Interviewer: The starting design is a 68-residue minibinder against gas vesicle protein G1 from Halobacterium salinarum.

Target: MFIIDDLFVSPFFSLLDILQTMALDEMYDTKSIRDDIKENQLLYEVGERSDEEYQQRKQALESQLEMAEQVQEQMRDRMEVKK

Starting design: SEEAARHAVRALKRVIRKGVRFAKRNGISKKEIRRSLREFFRMFRRQHGNVMSDAEFEREVEAALAAN

Here is the predicted structure of the unmutated complex.
Amino acid sequence: MFIIDDLFVSPFFSLLDILQTMALDEMYDTKSIRDDIKENQLLYEVGERSDEEYQQRKQALESQLEMAEQVQEQMRDRMEVKK
Amino acid sequence: SEEAARHAVRALKRVIRKGVRFAKRNGISKKEIRRSLREFFRMFRRQHGNVMSDAEFEREVEAALAAN
């Protein structure tokens, strides 16, 4: 199992491959998306966002979270070893 | 959407910064770092849209290369 935060340079991976893996981690980081959801709610509660903007952002962020969870599930499935 | 674009820009900036740091730690030349990041950016743009201009991308790369 290759882990990005433990940075291991394999002779079989190029820098481009590593950048692509980092992009998957950043794009589908569910913690980051959940933080954005919390921020949207906070800004709405303190009066910085209208009802319409709040709902629009909430809907977009929840869709992003669902996609990110599906991608992470697919990545876990692909890491199963087949003999 | 505007939210998806913001997310993609944030992700792209983080990959540039982390990727340059990783590559410098592993002794990869600046020329190769730029080449690989430009190829990565072309692929990222195809997948997630034109969320960052070429000029902004090059500025992000050079800023990351200048940092230690």

How does it sit?

Designer: Two binder helices cover a largely hydrophobic stretch of the target, from Leu15 to Met27. The first also forms salt bridges with target Glu26, Asp36 and Arg57. All structures and outcomes here are computed, so experiments might show something different.

Interviewer: Take methionine 43 to isoleucine, in the second helix, where methionine touches target Leu16 and Gln20. If that is the only difference, does binding stay the same?

Designer: Yes, predicted binding is about the same. Isoleucine keeps Leu16 and loses Gln20, suggesting that the latter contact matters little here. The starting design remains the incumbent, the best so far.

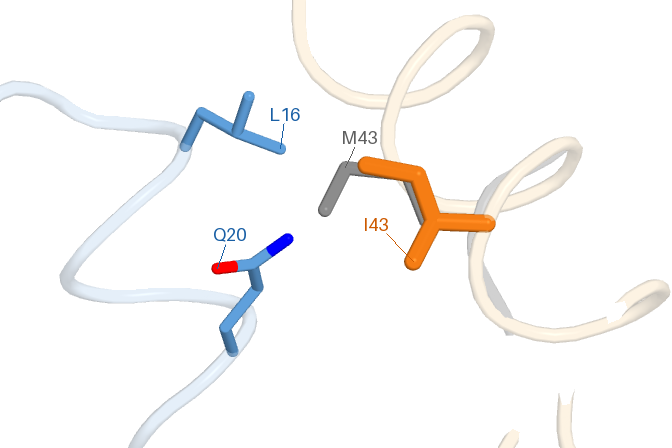
Methionine 43 to isoleucine, with the old side chain gray, the new one orange, and target Leu16 and Gln20 blue. Dashes in these pictures mark polar contacts in a single prediction; only those that persist from model to model count as bonds in the text.

Interviewer: Should I expect a boost from glutamate 39 to tyrosine with methionine 43 to phenylalanine? Both original residues touch target Leu16.

Designer: No, expect essentially no change. Tyr39 adds target Phe12, while Phe43 leaves Leu16 and only grazes Gln20. The gain and loss may cancel.

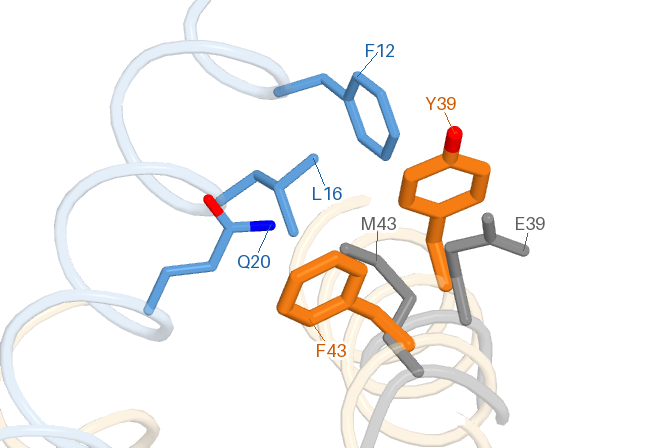
Glutamate 39 to tyrosine and methionine 43 to phenylalanine, with target Phe12, Leu16 and Gln20.

Interviewer: Binder Phe22 contacts target Leu7, Val9, Leu15, Ile18 and Met22, while binder Phe40 covers Leu19, Gln20 and Ala23. Tell me whether phenylalanine 22 to leucine with phenylalanine 40 to histidine improves affinity.

Designer: No, modelled affinity is steady. Leucine retains only target Val9 and Met22, and histidine loses Ala23. New polar contacts may compensate: His40 hydrogen-bonds to target Gln20, and binder Arg25 pairs with target Asp6.

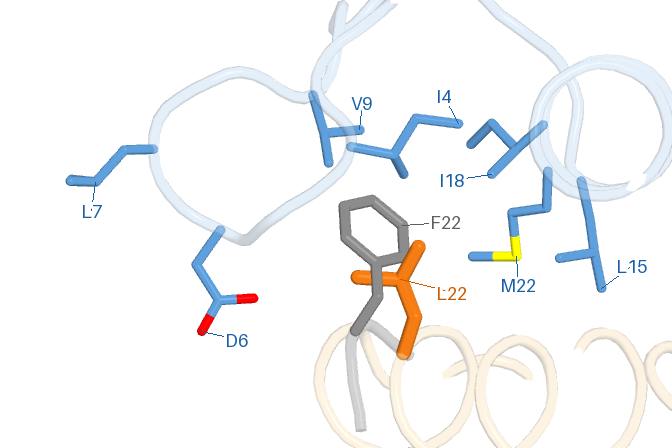
Phenylalanine 22 to leucine, with target residues including Leu7, Val9, Leu15, Ile18 and Met22.

Interviewer: Binder Gly19, in the first helix, hardly reaches target Leu19 and Met22. Sort glycine 19 to tryptophan: stronger binder, weaker binder or no change?

Designer: Weaker, as predicted. Tryptophan contacts target Leu15, Ile18, Leu19 and Met22, but binder Glu3 loses its salt bridge to target Arg57. Fitting a large ring where there was no side chain may shift the whole helix.

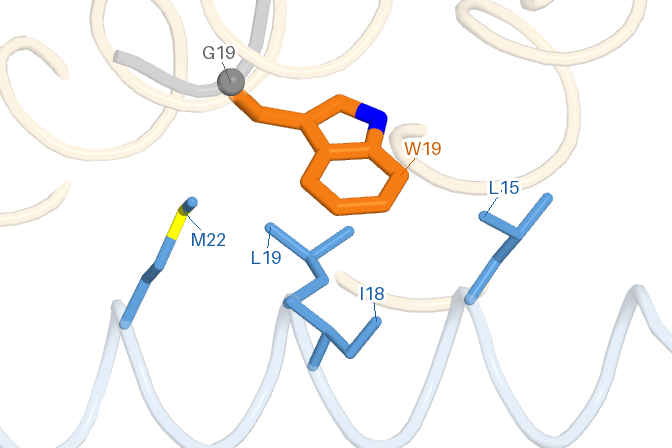
Glycine 19 to tryptophan, with target Leu15, Ile18, Leu19 and Met22.

Interviewer: Return to the ring over target Leu19, Gln20 and Ala23. With phenylalanine 40 to leucine alone, does binding hold level?

Designer: No, it is predicted to decrease. Leucine trades Ala23 for target Leu16, and binder Phe44 comes away from target Ala23 and Met27. The flat ring may help seat the second helix.

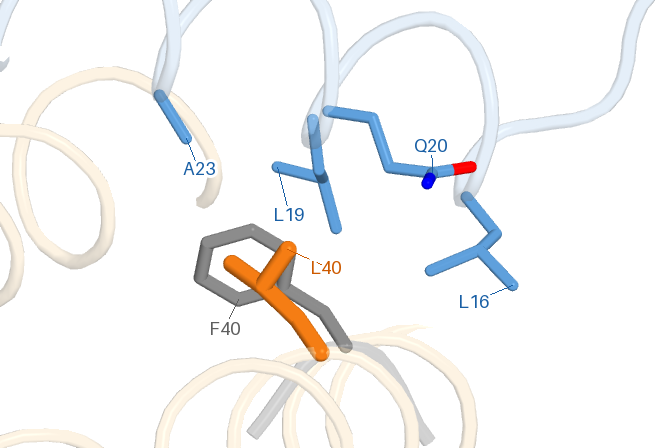
Phenylalanine 40 to leucine, with target Leu16, Leu19, Gln20 and Ala23.

Interviewer: Binder Ala11 lies against target Glu26 and Met27, Val15 against Met22, Ala23 and Glu26, and Met43 against Leu16 and Gln20. Should I expect a boost from alanine 11 to asparagine, valine 15 to isoleucine and methionine 43 to asparagine?

Designer: No, expect a steep decline. This mutant has no reliable placement on the target, so its contacts cannot be read. Crowding or burial of polar groups is plausible, but no single mutation can be blamed.

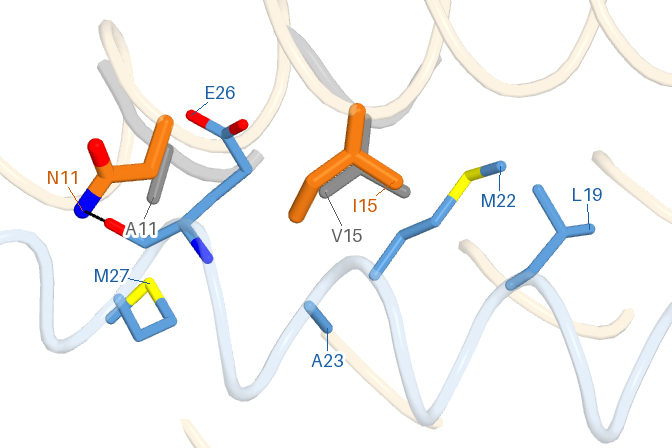
Valine 15 to isoleucine and alanine 11 to asparagine, with target Met22, Ala23, Glu26 and Met27.

Interviewer: Binder Arg14 forms a salt bridge with target Glu26. Does arginine 14 to lysine improve affinity?

Designer: No, computed affinity holds about level. Lysine makes the same bridge, so either positive side chain seems to serve. The starting design is still the incumbent.

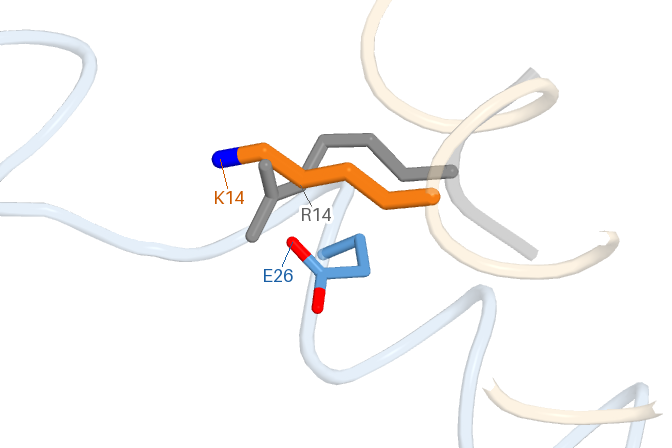
Arginine 14 to lysine, with target Glu26.

Interviewer: Binder Glu3 pairs with target Arg57 and touches Ala60, while Phe22 occupies the hydrophobic patch around target Ile18. Is glutamate 3 to tyrosine with phenylalanine 22 to methionine stronger, weaker or unchanged?

Designer: Stronger in the prediction, and this mutant becomes the incumbent. Tyr3 hydrogen-bonds to target Asp36 and rests against Ala60, Leu61 and Gln64. The new methionine keeps only the target's Ile18 and Met22. Tyrosine's ring and hydroxyl plausibly suit its partly polar site, though neither mutation is tested alone.

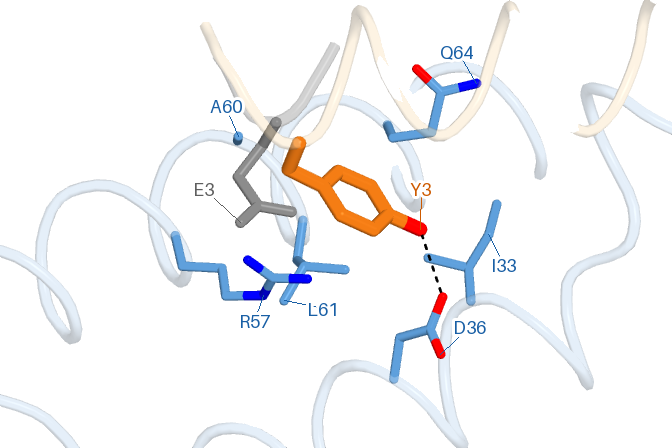
Glutamate 3 to tyrosine, with target Asp36, Arg57, Ala60, Leu61 and Gln64.

Interviewer: Binder Lys18 touches target Met22 and pairs with Glu26, Glu32 skims Phe12 and Leu15, and Ser36 meets Leu15. With lysine 18 to asparagine, glutamate 32 to isoleucine and serine 36 to phenylalanine, does binding stay the same?

Designer: No, predicted binding falls sharply, and the binder's position becomes uncertain. Removing a salt bridge or forcing a ring into a small space could contribute, but there are no dependable contacts to settle it.

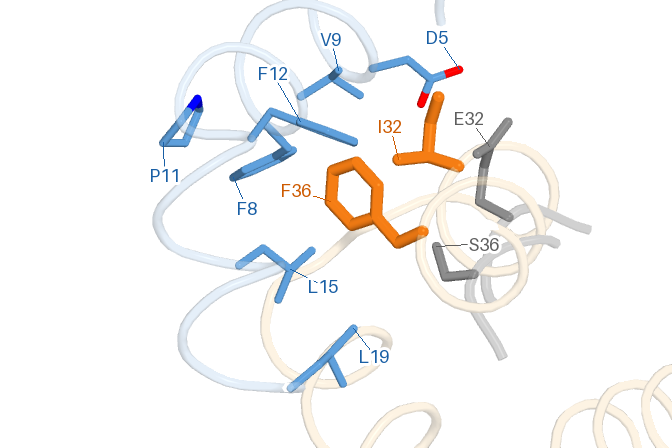
Serine 36 to phenylalanine and glutamate 32 to isoleucine, with target residues including Pro11, Phe12 and Leu15.

Interviewer: Should I expect a boost from serine 36 to alanine, at that same contact with target Leu15?

Designer: Yes, a boost is predicted, and the incumbent now carries Ala36. It keeps Leu15 and adds target Phe12. Alanine favors helices and brings no hydroxyl to this hydrophobic patch, which probably explains the gain.

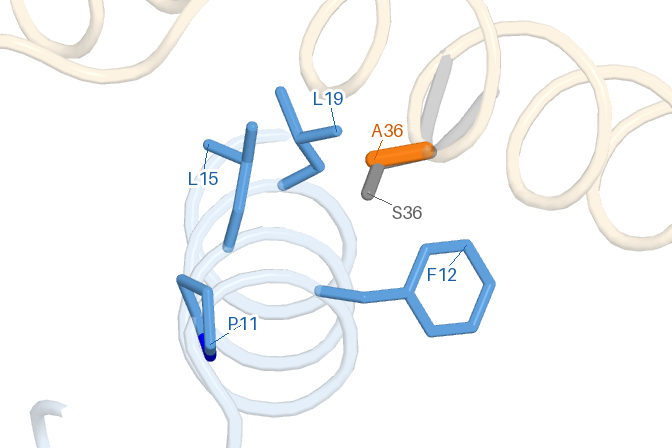
Serine 36 to alanine, with target Pro11, Phe12, Leu15 and Leu19.

Interviewer: Binder Tyr3 bonds to target Asp36, Arg14 pairs with Glu26, and Arg35 leans on Phe12. Tell me whether tyrosine 3 to phenylalanine, arginine 14 to aspartate and arginine 35 to tyrosine improve affinity together.

Designer: No, modelled affinity drops a long way. Phe3 loses the hydrogen bond along with target Ala60 and Gln64, and Asp14 puts a negative charge beside target Glu26. Tyr35 still meets Phe12. The missing hydroxyl and the repulsion are both plausible causes.

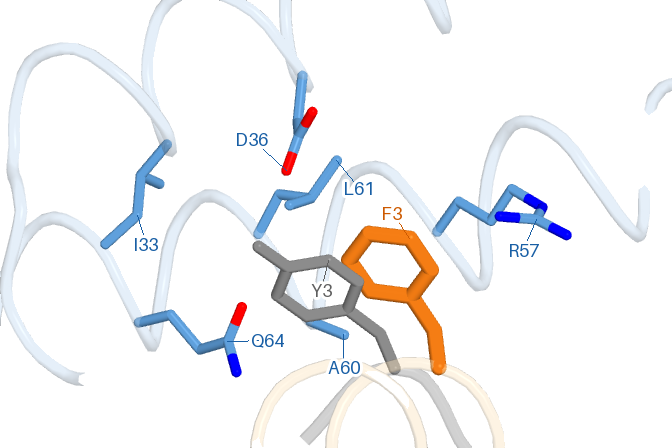
Tyrosine 3 to phenylalanine, with target Asp36, Ala60, Leu61 and Gln64.

Interviewer: Binder Arg6 sits near the like-charged target Arg57, Arg14 pairs with Glu26, and Leu37 touches Leu19. Sort the combination of arginine 6 to tryptophan, arginine 14 to asparagine and leucine 37 to glycine: stronger, weaker or no change?

Designer: A stronger predicted binder, so all three enter the incumbent. Trp6 only brushes target Asp36 and Arg57, Asn14 hydrogen-bonds to Glu26, and Gly37 scarcely reaches Leu19. Relief of repulsion at position 6 may help, but the contacts do not fully explain the gain.

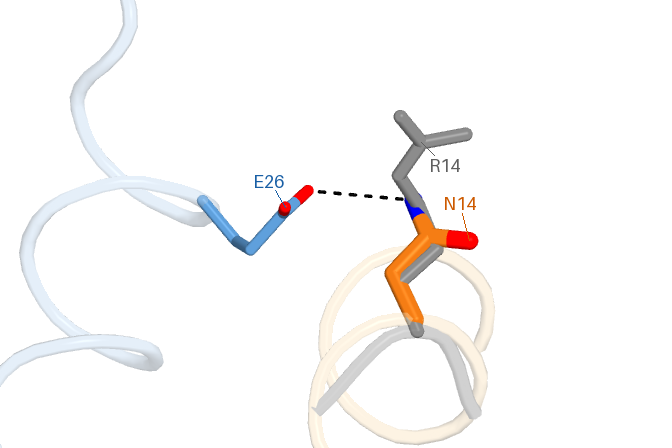
Arginine 14 to asparagine, with target Glu26.

Interviewer: Binder His7 hydrogen-bonds to the backbone of target Met27 and touches Gln64, while Glu32 skims Phe12 and Leu15. If histidine 7 to phenylalanine and glutamate 32 to leucine are the only differences, is binding unchanged?

Designer: No, it is computed to decrease greatly. Phe7 contacts target Met27, Leu61 and Gln64, and Leu32 contacts Pro11 and Phe12. But the backbone hydrogen bond is gone, and binder Tyr3 switches from target Asp36 to Gln56. The added hydrophobic contact apparently cannot replace those polar anchors.

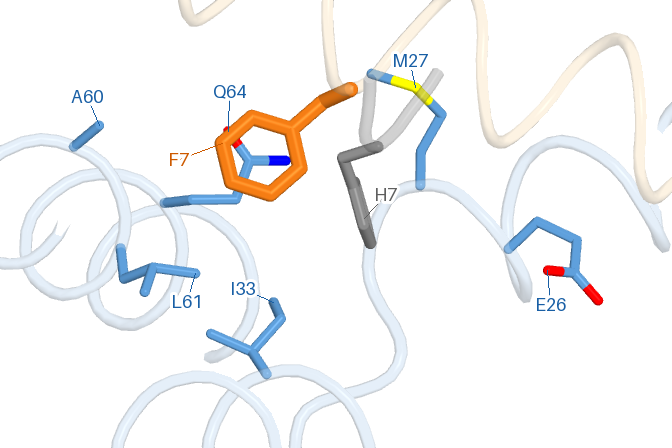
Histidine 7 to phenylalanine, with target Met27, Ile33, Leu61 and Gln64.

Interviewer: Binder Tyr3 and Asn14 bond to target Asp36 and Glu26 respectively, and Val15 nestles among target Leu19, Met22, Ala23 and Glu26. Should I expect a boost from tyrosine 3 to histidine, asparagine 14 to arginine and valine 15 to tryptophan?

Designer: No, expect a large decline, with no trustworthy bound arrangement. Earlier incumbents accommodate Arg14, so suspicion falls more on tryptophan's bulk or the loss of tyrosine.

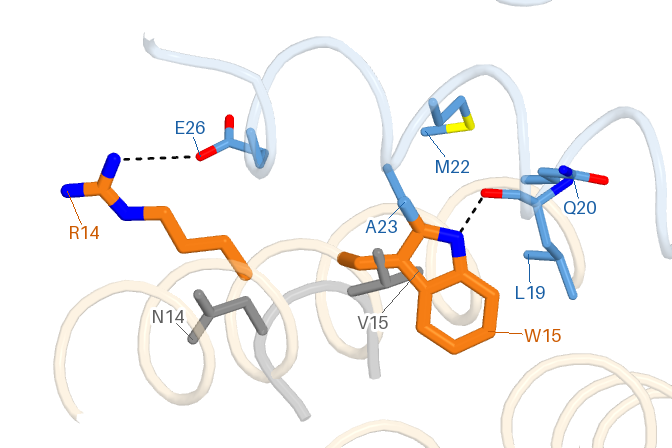
Valine 15 to tryptophan and asparagine 14 to arginine, with target Leu19, Met22, Ala23 and Glu26.

Interviewer: Binder Phe40 still covers target Leu19, Gln20 and Ala23. Does phenylalanine 40 to leucine improve affinity in this incumbent?

Designer: No, predicted affinity slips slightly. Leucine keeps Leu19 and Gln20 but again misses Ala23. Histidine also misses it in the earlier, neutral double mutant, where its flat ring or hydrogen bond may compensate.

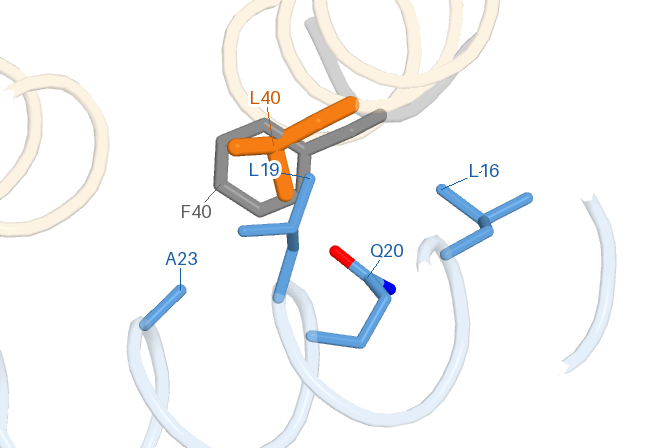
Phenylalanine 40 to leucine, with target Leu16, Leu19, Gln20 and Ala23.

Interviewer: Binder Ala11 meets target Glu26 and Met27, Glu32 grazes Phe12 and Leu15, and Arg35 rests on Phe12. Sort alanine 11 to leucine with glutamate 32 to valine and arginine 35 to phenylalanine: stronger, weaker or no change?

Designer: Much weaker by prediction, and no convincing complex emerges. Both mutants that enlarge Ala11 fare badly, which hints at limited room, although each carries other mutations.

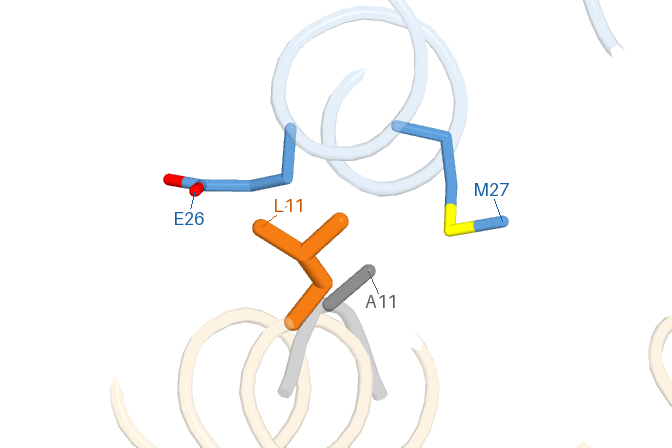
Alanine 11 to leucine, with the old binder laid onto the new pose beside target Glu26 and Met27.

Interviewer: Which design is best overall?

Designer: The one carrying glutamate 3 to tyrosine, arginine 6 to tryptophan, arginine 14 to asparagine, phenylalanine 22 to methionine, serine 36 to alanine and leucine 37 to glycine. It is predicted to bind far better than the start, with a confidently modelled interface.

Final design: SEYAAWHAVRALKNVIRKGVRMAKRNGISKKEIRRAGREFFRMFRRQHGNVMSDAEFEREVEAALAAN

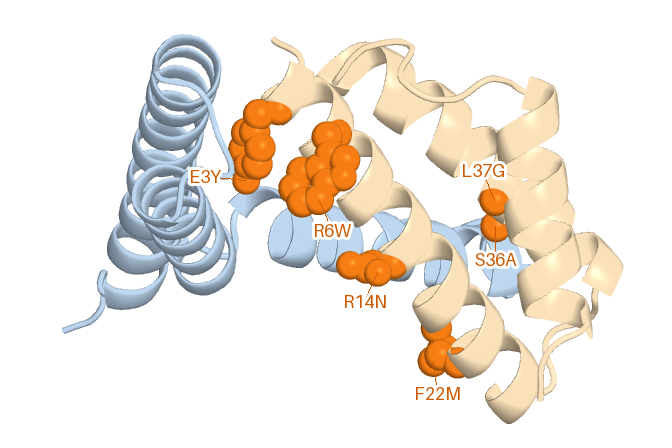
The final complex, with the target pale blue, the binder pale orange and the side chains that differ from the start as orange spheres.

Interviewer: What does this target want from a binder?

Designer: The predictions favor a hydrophobic face with well-placed polar anchors. On the binder's first helix, that means Tyr3 bonding to target Asp36, His7 bonding to the Met27 backbone, and compact Ala11 and Val15. Binder Arg10 and Lys18 pair with target Asp36 and Glu26, while position 14 suits a positive or neutral hydrogen-bond donor.

On the second helix, they favor small, nonpolar Ala36 against target Phe12 and Leu15, and a ring at position 40 over Leu19 and Gln20. Binder Phe44 and His48 cover target Met27, and positions 22 and 43 appear tolerant of some other hydrophobic residues.

They disfavor tryptophan at binder position 19 and leucine at 40. Less certainly, because the mutations come in groups, they disfavor bulk at 11, 15 or 36, negative charge at 14, hydrophobic replacements at 32, and losing the hydrogen bonds at 3 and 7.